Biochemist: The target is an acyl carrier protein from Streptomyces: MTVPTVPTREEIVAQLAEILHEVAGVVPAEVTEEKSLVEELDVDSLAMAEVIVVAEERFGIELPEEEMKDMRTVLDIVIRVEKRAAS

The starting design is a 92-residue minibinder: SEEELLEKLREIFKKRGDEKAVERLERLLERRAEKLADKLSEKERRAFLEDLLEKLVSKLQDVKDEEEFFKVLKDIIREARREIAEIRAAAQ

Predicted complex (target, then binder):
């Protein structure tokens, strides 16, 4: 049996909190799955693009641009990372 | 000029309805340049920032499709991140 390489949801959220802090200055403790990226975490589109680029690099995945409009909350990113990392 | 390019870039984001980006664009770009403060002089950091602004304006000004806009933005960010990493590694 091989060791799983797919991150847990908790690991993904922790990484995203670190990324959001580094890119946009978000307080990591404020990052929970239900938080709105724009309205609650104050992430603008330039910061959002960098968050996605960094996430793609850290998780070794590709997040399609056509899905960006569907990424309103932290959870929206998490589920897409989970999906792409399991591929 | 840097100021002229910044105004053009603000217009690009404003046209797309991103008031938060318009409001914070200068600070976000300055934050990028600050990551180079221990490696580059002030003049070199401003040149880096001006090159980044020129690239953003030239590549984004005629993009109308939202998906293409984000793709171009991501590509520019990826390249900028590579450049920053190279500068930080080389200027020890």
């Amino acid at each position: 049996m091989t060791v799983p390489t797919v991150p847990t949801r908790e690991e993904i959220v922790a990484q995203l909190a670190e990324i959001l802090h580094e890119v946009a200055g978000v307080v990591p403790a404020e990052v929970t799955e239900e938080k709105s990226l724009v309205e609650e975490l104050d992430v603008d589109s330039l910061a959002m693009a960098e968050v996605i680029v960094v996430a793609e690099e850290r998780f070794g995945i590709e997040l399609p641009e056509e899905e960006m409009k569907d990424m309103r909350t932290v959870l929206d990113i998490v589920i897409r990372v989970e999906k792409r990392a399991a591929s | 000029s840097e100021e002229e390019l910044l105004e053009k870039l603000r217009e690009i984001f404003k046209k797309r309805g991103d008031e938060k980006a318009v409001e914070r664009l200068e600070r976000l770009l300055e934050r990028r340049a600050e990551k180079l403060a221990d490696k580059l002089s002030e003049k070199e950091r401003r040149a880096f920032l001006e090159d980044l602004l020129e690239k953003l304006v030239s590549k984004l000004q005629d993009v109308k499709d939202e998906e293409e806009f984000f793709k171009v933005l991501k590509d520019i960010i990826r390249e900028a991140r590579r450049e920053i990493a190279e500068i930080r590694a080389a200027a020890q």

Where do they meet?

Structural biologist: Mainly along the target helix from S45 to E57, where L46, A49, I52 and V53 form a nonpolar patch bordered by acidic residues. Binder helix 4 lies across it, while helix 2 reaches the target loop carrying D42 and D44. Every structure here is predicted, and every outcome is inferred from those predictions rather than measured.

Biochemist: What does F70Y do in binder helix 4?

Structural biologist: Predicted affinity falls, so the starting design remains the incumbent. Tyrosine keeps phenylalanine's contacts with target S45 and M68 and adds E65. Those contacts don't explain the decline.

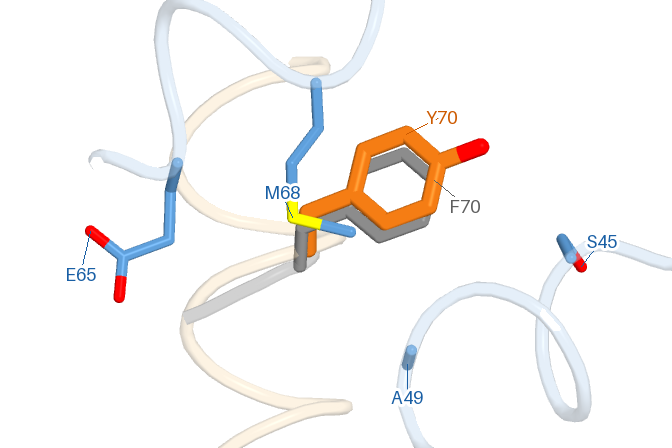
F70Y beside target S45, A49, E65 and M68, with the old side chain gray, the new one orange and target residues blue. The close-ups each come from a single predicted structure, whose polar contacts are dashed; the text follows the consensus of the predictions, so the two can differ.

Biochemist: And E67F, in the same helix?

Structural biologist: It is predicted to be neutral and isn't kept. The glutamate sits close to the like-charged target E66; phenylalanine touches both E66 and K69. Removing that apparent repulsion brings no net gain.

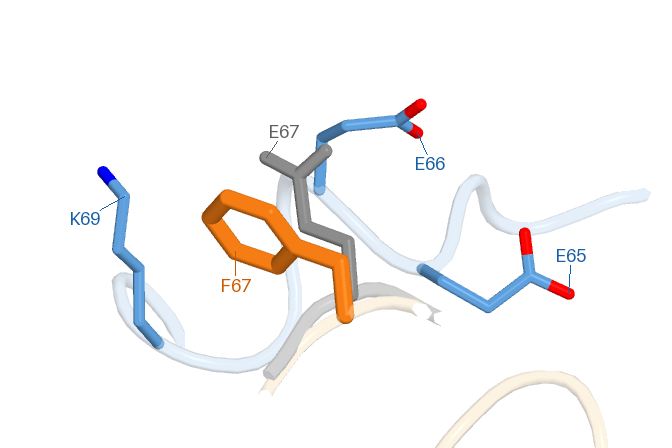
E67F with target E65, E66 and K69.

Biochemist: How does F70M fare?

Structural biologist: It ties with the incumbent in silico, so F70 stays. Methionine preserves the contacts with target S45 and M68 and also reaches A49, suggesting that a flexible nonpolar chain can stand in for the ring.

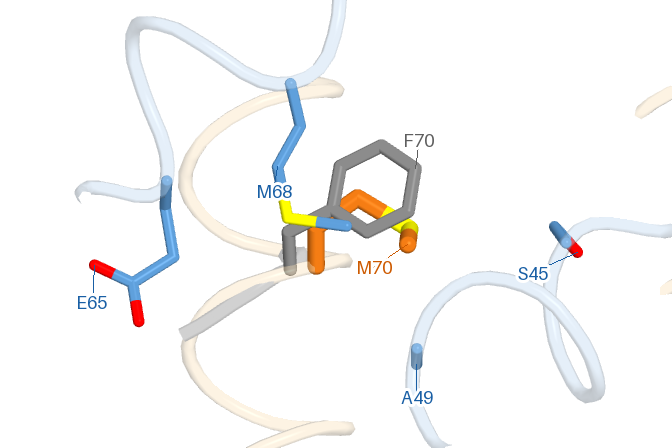
F70M among target S45, A49, E65 and M68.

Biochemist: What about L28F, in binder helix 2?

Structural biologist: Predicted affinity rises, and this becomes the incumbent. Leucine only grazes target D44, whereas phenylalanine rests against L46. Covering that hydrophobic side chain with a larger ring plausibly helps, as may a new salt bridge from binder R31 to target E50.

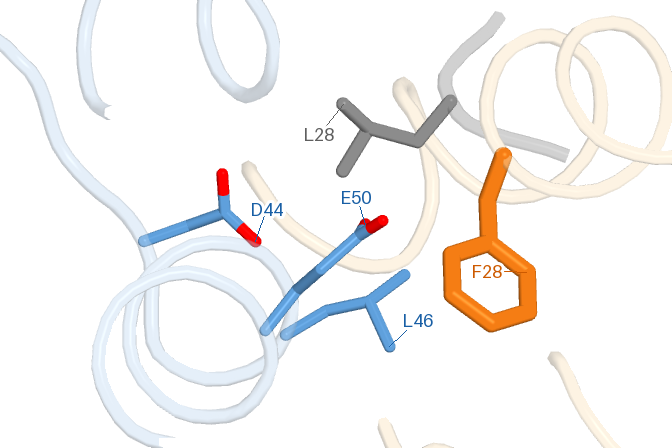
L28F near target D44, L46 and E50.

Biochemist: With F28 in place, what comes of K20R in that helix?

Structural biologist: Predicted affinity holds steady, and K20 stays. Both side chains lie against target D42 and D44 and form a salt bridge with D42, so either positive group seems to suit this acidic loop.

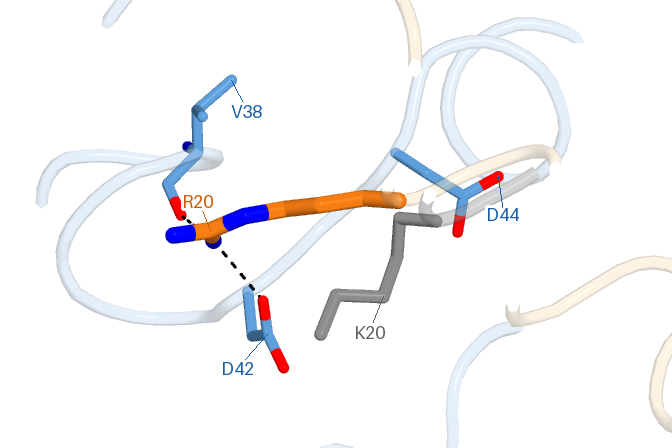
K20R alongside target V38, D42 and D44.

Biochemist: What happens with K74V, in helix 4?

Structural biologist: The mutation is predicted to be neutral and isn't adopted. Lysine stretches across target A49, I52, V53 and E65, forms salt bridges with E56 and E65, and hydrogen-bonds to the L63 backbone. Valine touches just A49 and M68. Gains elsewhere may compensate: binder R24 hydrogen-bonds to the target A24 backbone, and binder F28 meets target E50.

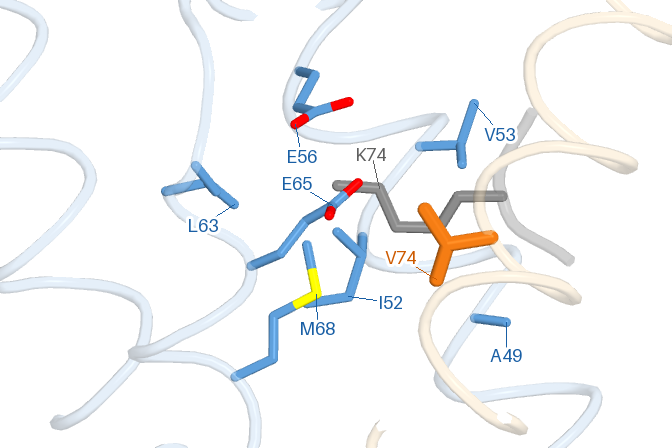
K74V with target A49, I52, V53, E56, L63, E65 and M68.

Biochemist: And K71N, a turn earlier?

Structural biologist: In silico it draws level, leaving the incumbent unchanged. Asparagine keeps lysine's contact with target E65 and adds a hydrogen bond to it. Binder K74, however, loses its links to target E56 and the L63 backbone, perhaps cancelling the gain.

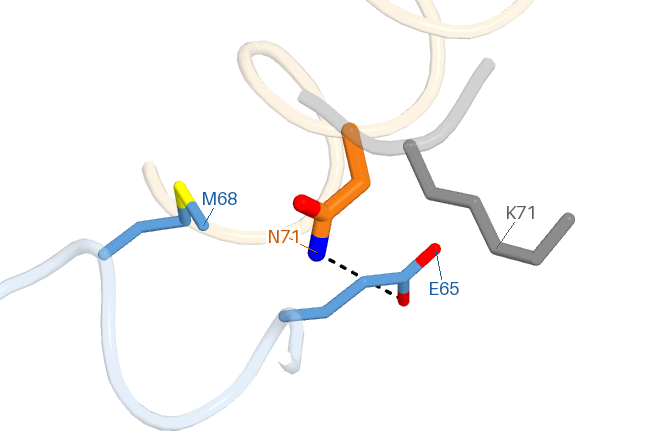
K71N beside target E65 and M68.

Biochemist: What does the charge reversal E67R do?

Structural biologist: Predicted affinity is about the same, so E67 remains. Glutamate touches target E66, and arginine touches E65 as well. Despite the complementary charges, no salt bridge appears.

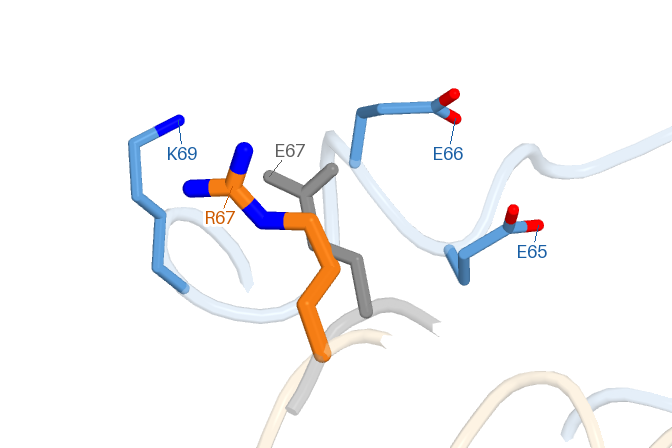
E67R near target E65, E66 and K69.

Biochemist: How does F70Y fare on the design carrying F28?

Structural biologist: It outperforms the incumbent in silico and is carried forward. Here phenylalanine contacts target M48, A49, I52 and M68, while tyrosine sits against S45, A49 and M68. Binder R24 also gains a hydrogen bond to the target A24 backbone. Only L28F distinguishes this from the unfavorable first step, so F28 may seat the binder in a way that accommodates the added hydroxyl.

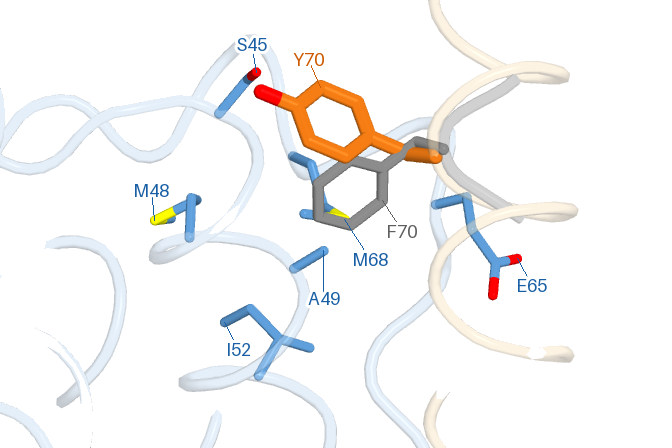
F70Y among target S45, M48, A49, I52, E65 and M68.

Biochemist: What about R46E, in binder helix 3?

Structural biologist: It is predicted to be neutral and is set aside. Neither side chain makes a lasting contact with the target, which probably explains why the charge matters little.

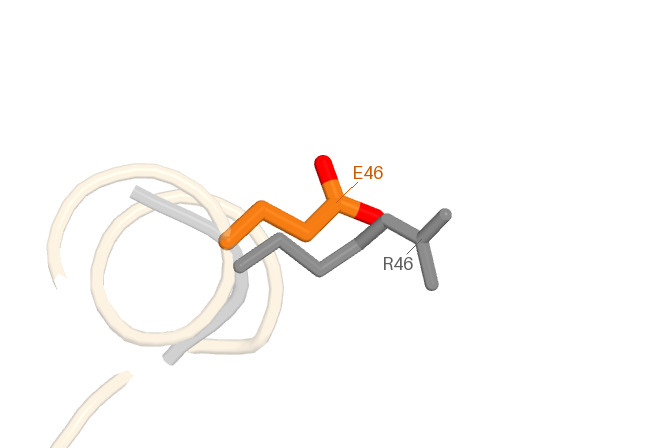
R46E, with no target residue close enough to draw.

Biochemist: And F13Y, in helix 1?

Structural biologist: Predicted affinity falls sharply, so F13 stays. Phenylalanine presses against target L46, but tyrosine merely brushes S45 and L46. Binder R24 and R31 lose their hydrogen bonds to the target backbone, and binder K74 leaves target A49. A polar hydroxyl may fit poorly beside that leucine, unsettling the wider interface.

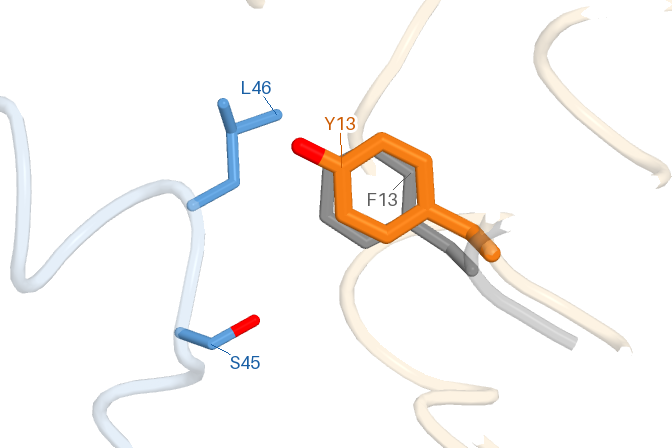
F13Y next to target S45 and L46.

Biochemist: Back in helix 2, what does F28Q do?

Structural biologist: It underperforms in silico and is dropped. Glutamine trades the ring's contact with target L46 for a hydrogen bond to the V23 backbone, and binder R31 loses its salt bridge to target E50. As with leucine here, leaving L46 less covered seems costly.

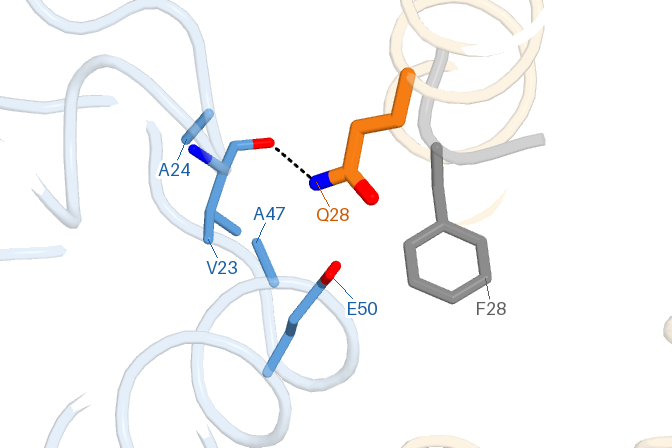
F28Q, with the old binder laid onto the new pose, near target V23, A24, A47 and E50.

Biochemist: How about K20Y?

Structural biologist: That mutation is predicted to be deleterious, and the incumbent stands. Tyrosine still touches target D44 but gives up D42, salt bridge included. Since arginine is tolerated, the missing charge is a likely cause. Binder L25 also loses target L46, and binder R31 shifts its hydrogen bond from the backbone of target E22 to that of V23.

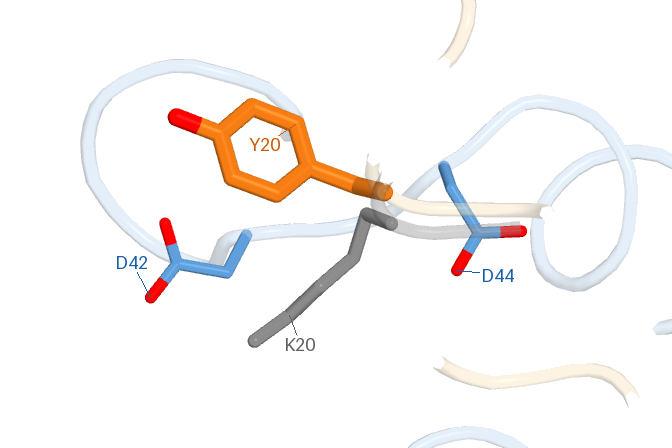
K20Y beside target D42 and D44.

Biochemist: And R31K, further along helix 2?

Structural biologist: There is no clear change in predicted affinity, so R31 stays. Arginine hydrogen-bonds to the target E22 backbone and pairs with E50. Lysine lacks that salt bridge but bonds to the backbones of both E22 and V23, apparently an even exchange.

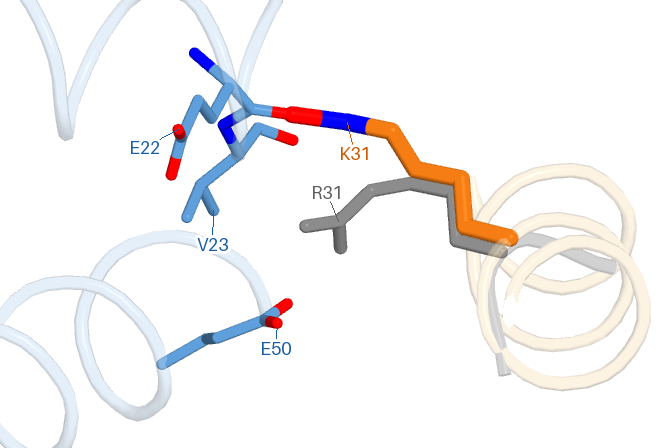
R31K with target E22, V23 and E50.

Biochemist: What comes of K74E, in helix 4?

Structural biologist: Predicted affinity falls steeply, and the mutation is discarded. The variant cannot be placed reliably on the target, so its contacts are unknown. Lysine pairs with target E56 and E65, which would probably repel glutamate. Valine also forgoes those salt bridges yet is tolerated, pointing to the added negative charge as the problem.

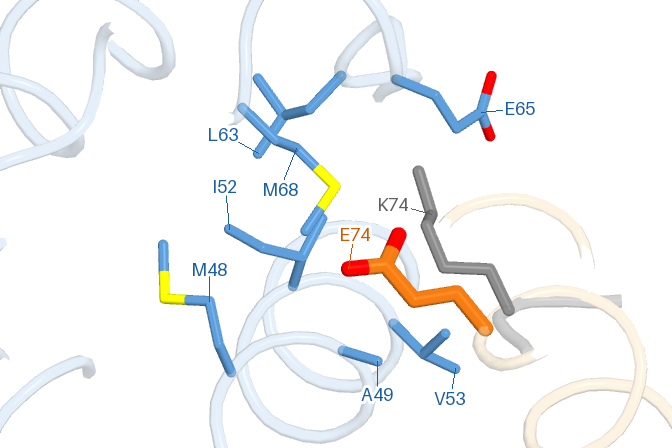
K74E, with the variant laid onto the earlier design's pose, near target A49, I52, V53, L63 and E65.

Biochemist: And I77F, a turn further on?

Structural biologist: It underperforms the incumbent in silico, so I77 remains. Isoleucine covers target A49, E50 and V53; phenylalanine leaves V53 and reaches L46. Meanwhile, binder L25 loses target L46, and binder R31 loses its bond to the target E22 backbone. The ring may be too bulky here, nudging helix 2 aside.

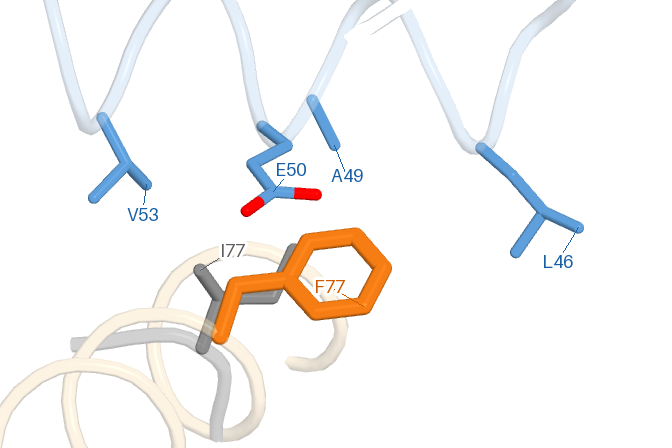
I77F among target L46, A49, E50 and V53.

Biochemist: Which design comes out best overall?

Structural biologist: The one carrying L28F and F70Y, which far outperforms the start in silico and has a confidently predicted interface: SEEELLEKLREIFKKRGDEKAVERLERFLERRAEKLADKLSEKERRAFLEDLLEKLVSKLQDVKDEEEFYKVLKDIIREARREIAEIRAAAQ

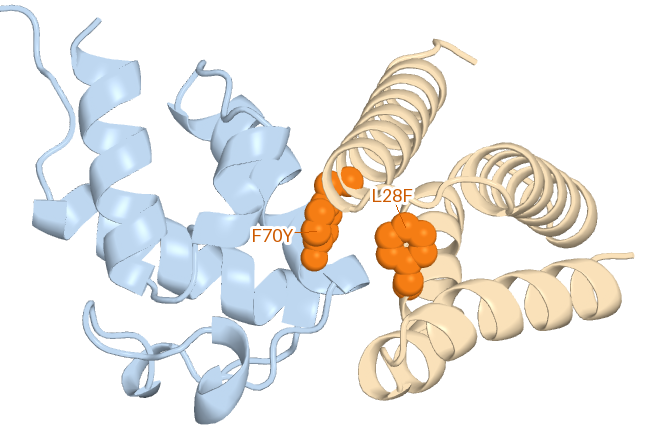
The whole final complex, with the target pale blue, the binder pale orange and the L28F and F70Y side chains as orange spheres.

Biochemist: So what does this target want from a binder?

Structural biologist: The predictions favor a nonpolar center with a positively charged rim. Binder F13, L25, F28 and L73 surround target L46, while binder I77 covers target A49 and V53. Of the variants tried, phenylalanine does best at binder positions 13 and 28, and isoleucine at 77. Position 70, against target M68, accepts phenylalanine or methionine in the starting design and favors tyrosine once F28 is present.

At the rim, the predictions favor lysine or arginine at binder position 20, facing target D42. Binder R24, R31, R32, K35, K74, R78 and R81 also pair with target carboxylates, although the bridges from 31 and 74 can be traded for other contacts, and the rest are untested by mutation. What they disfavor is added polarity at binder positions 13 and 28, a bulky ring at 77, an uncharged ring at 20 and a negative charge at 74.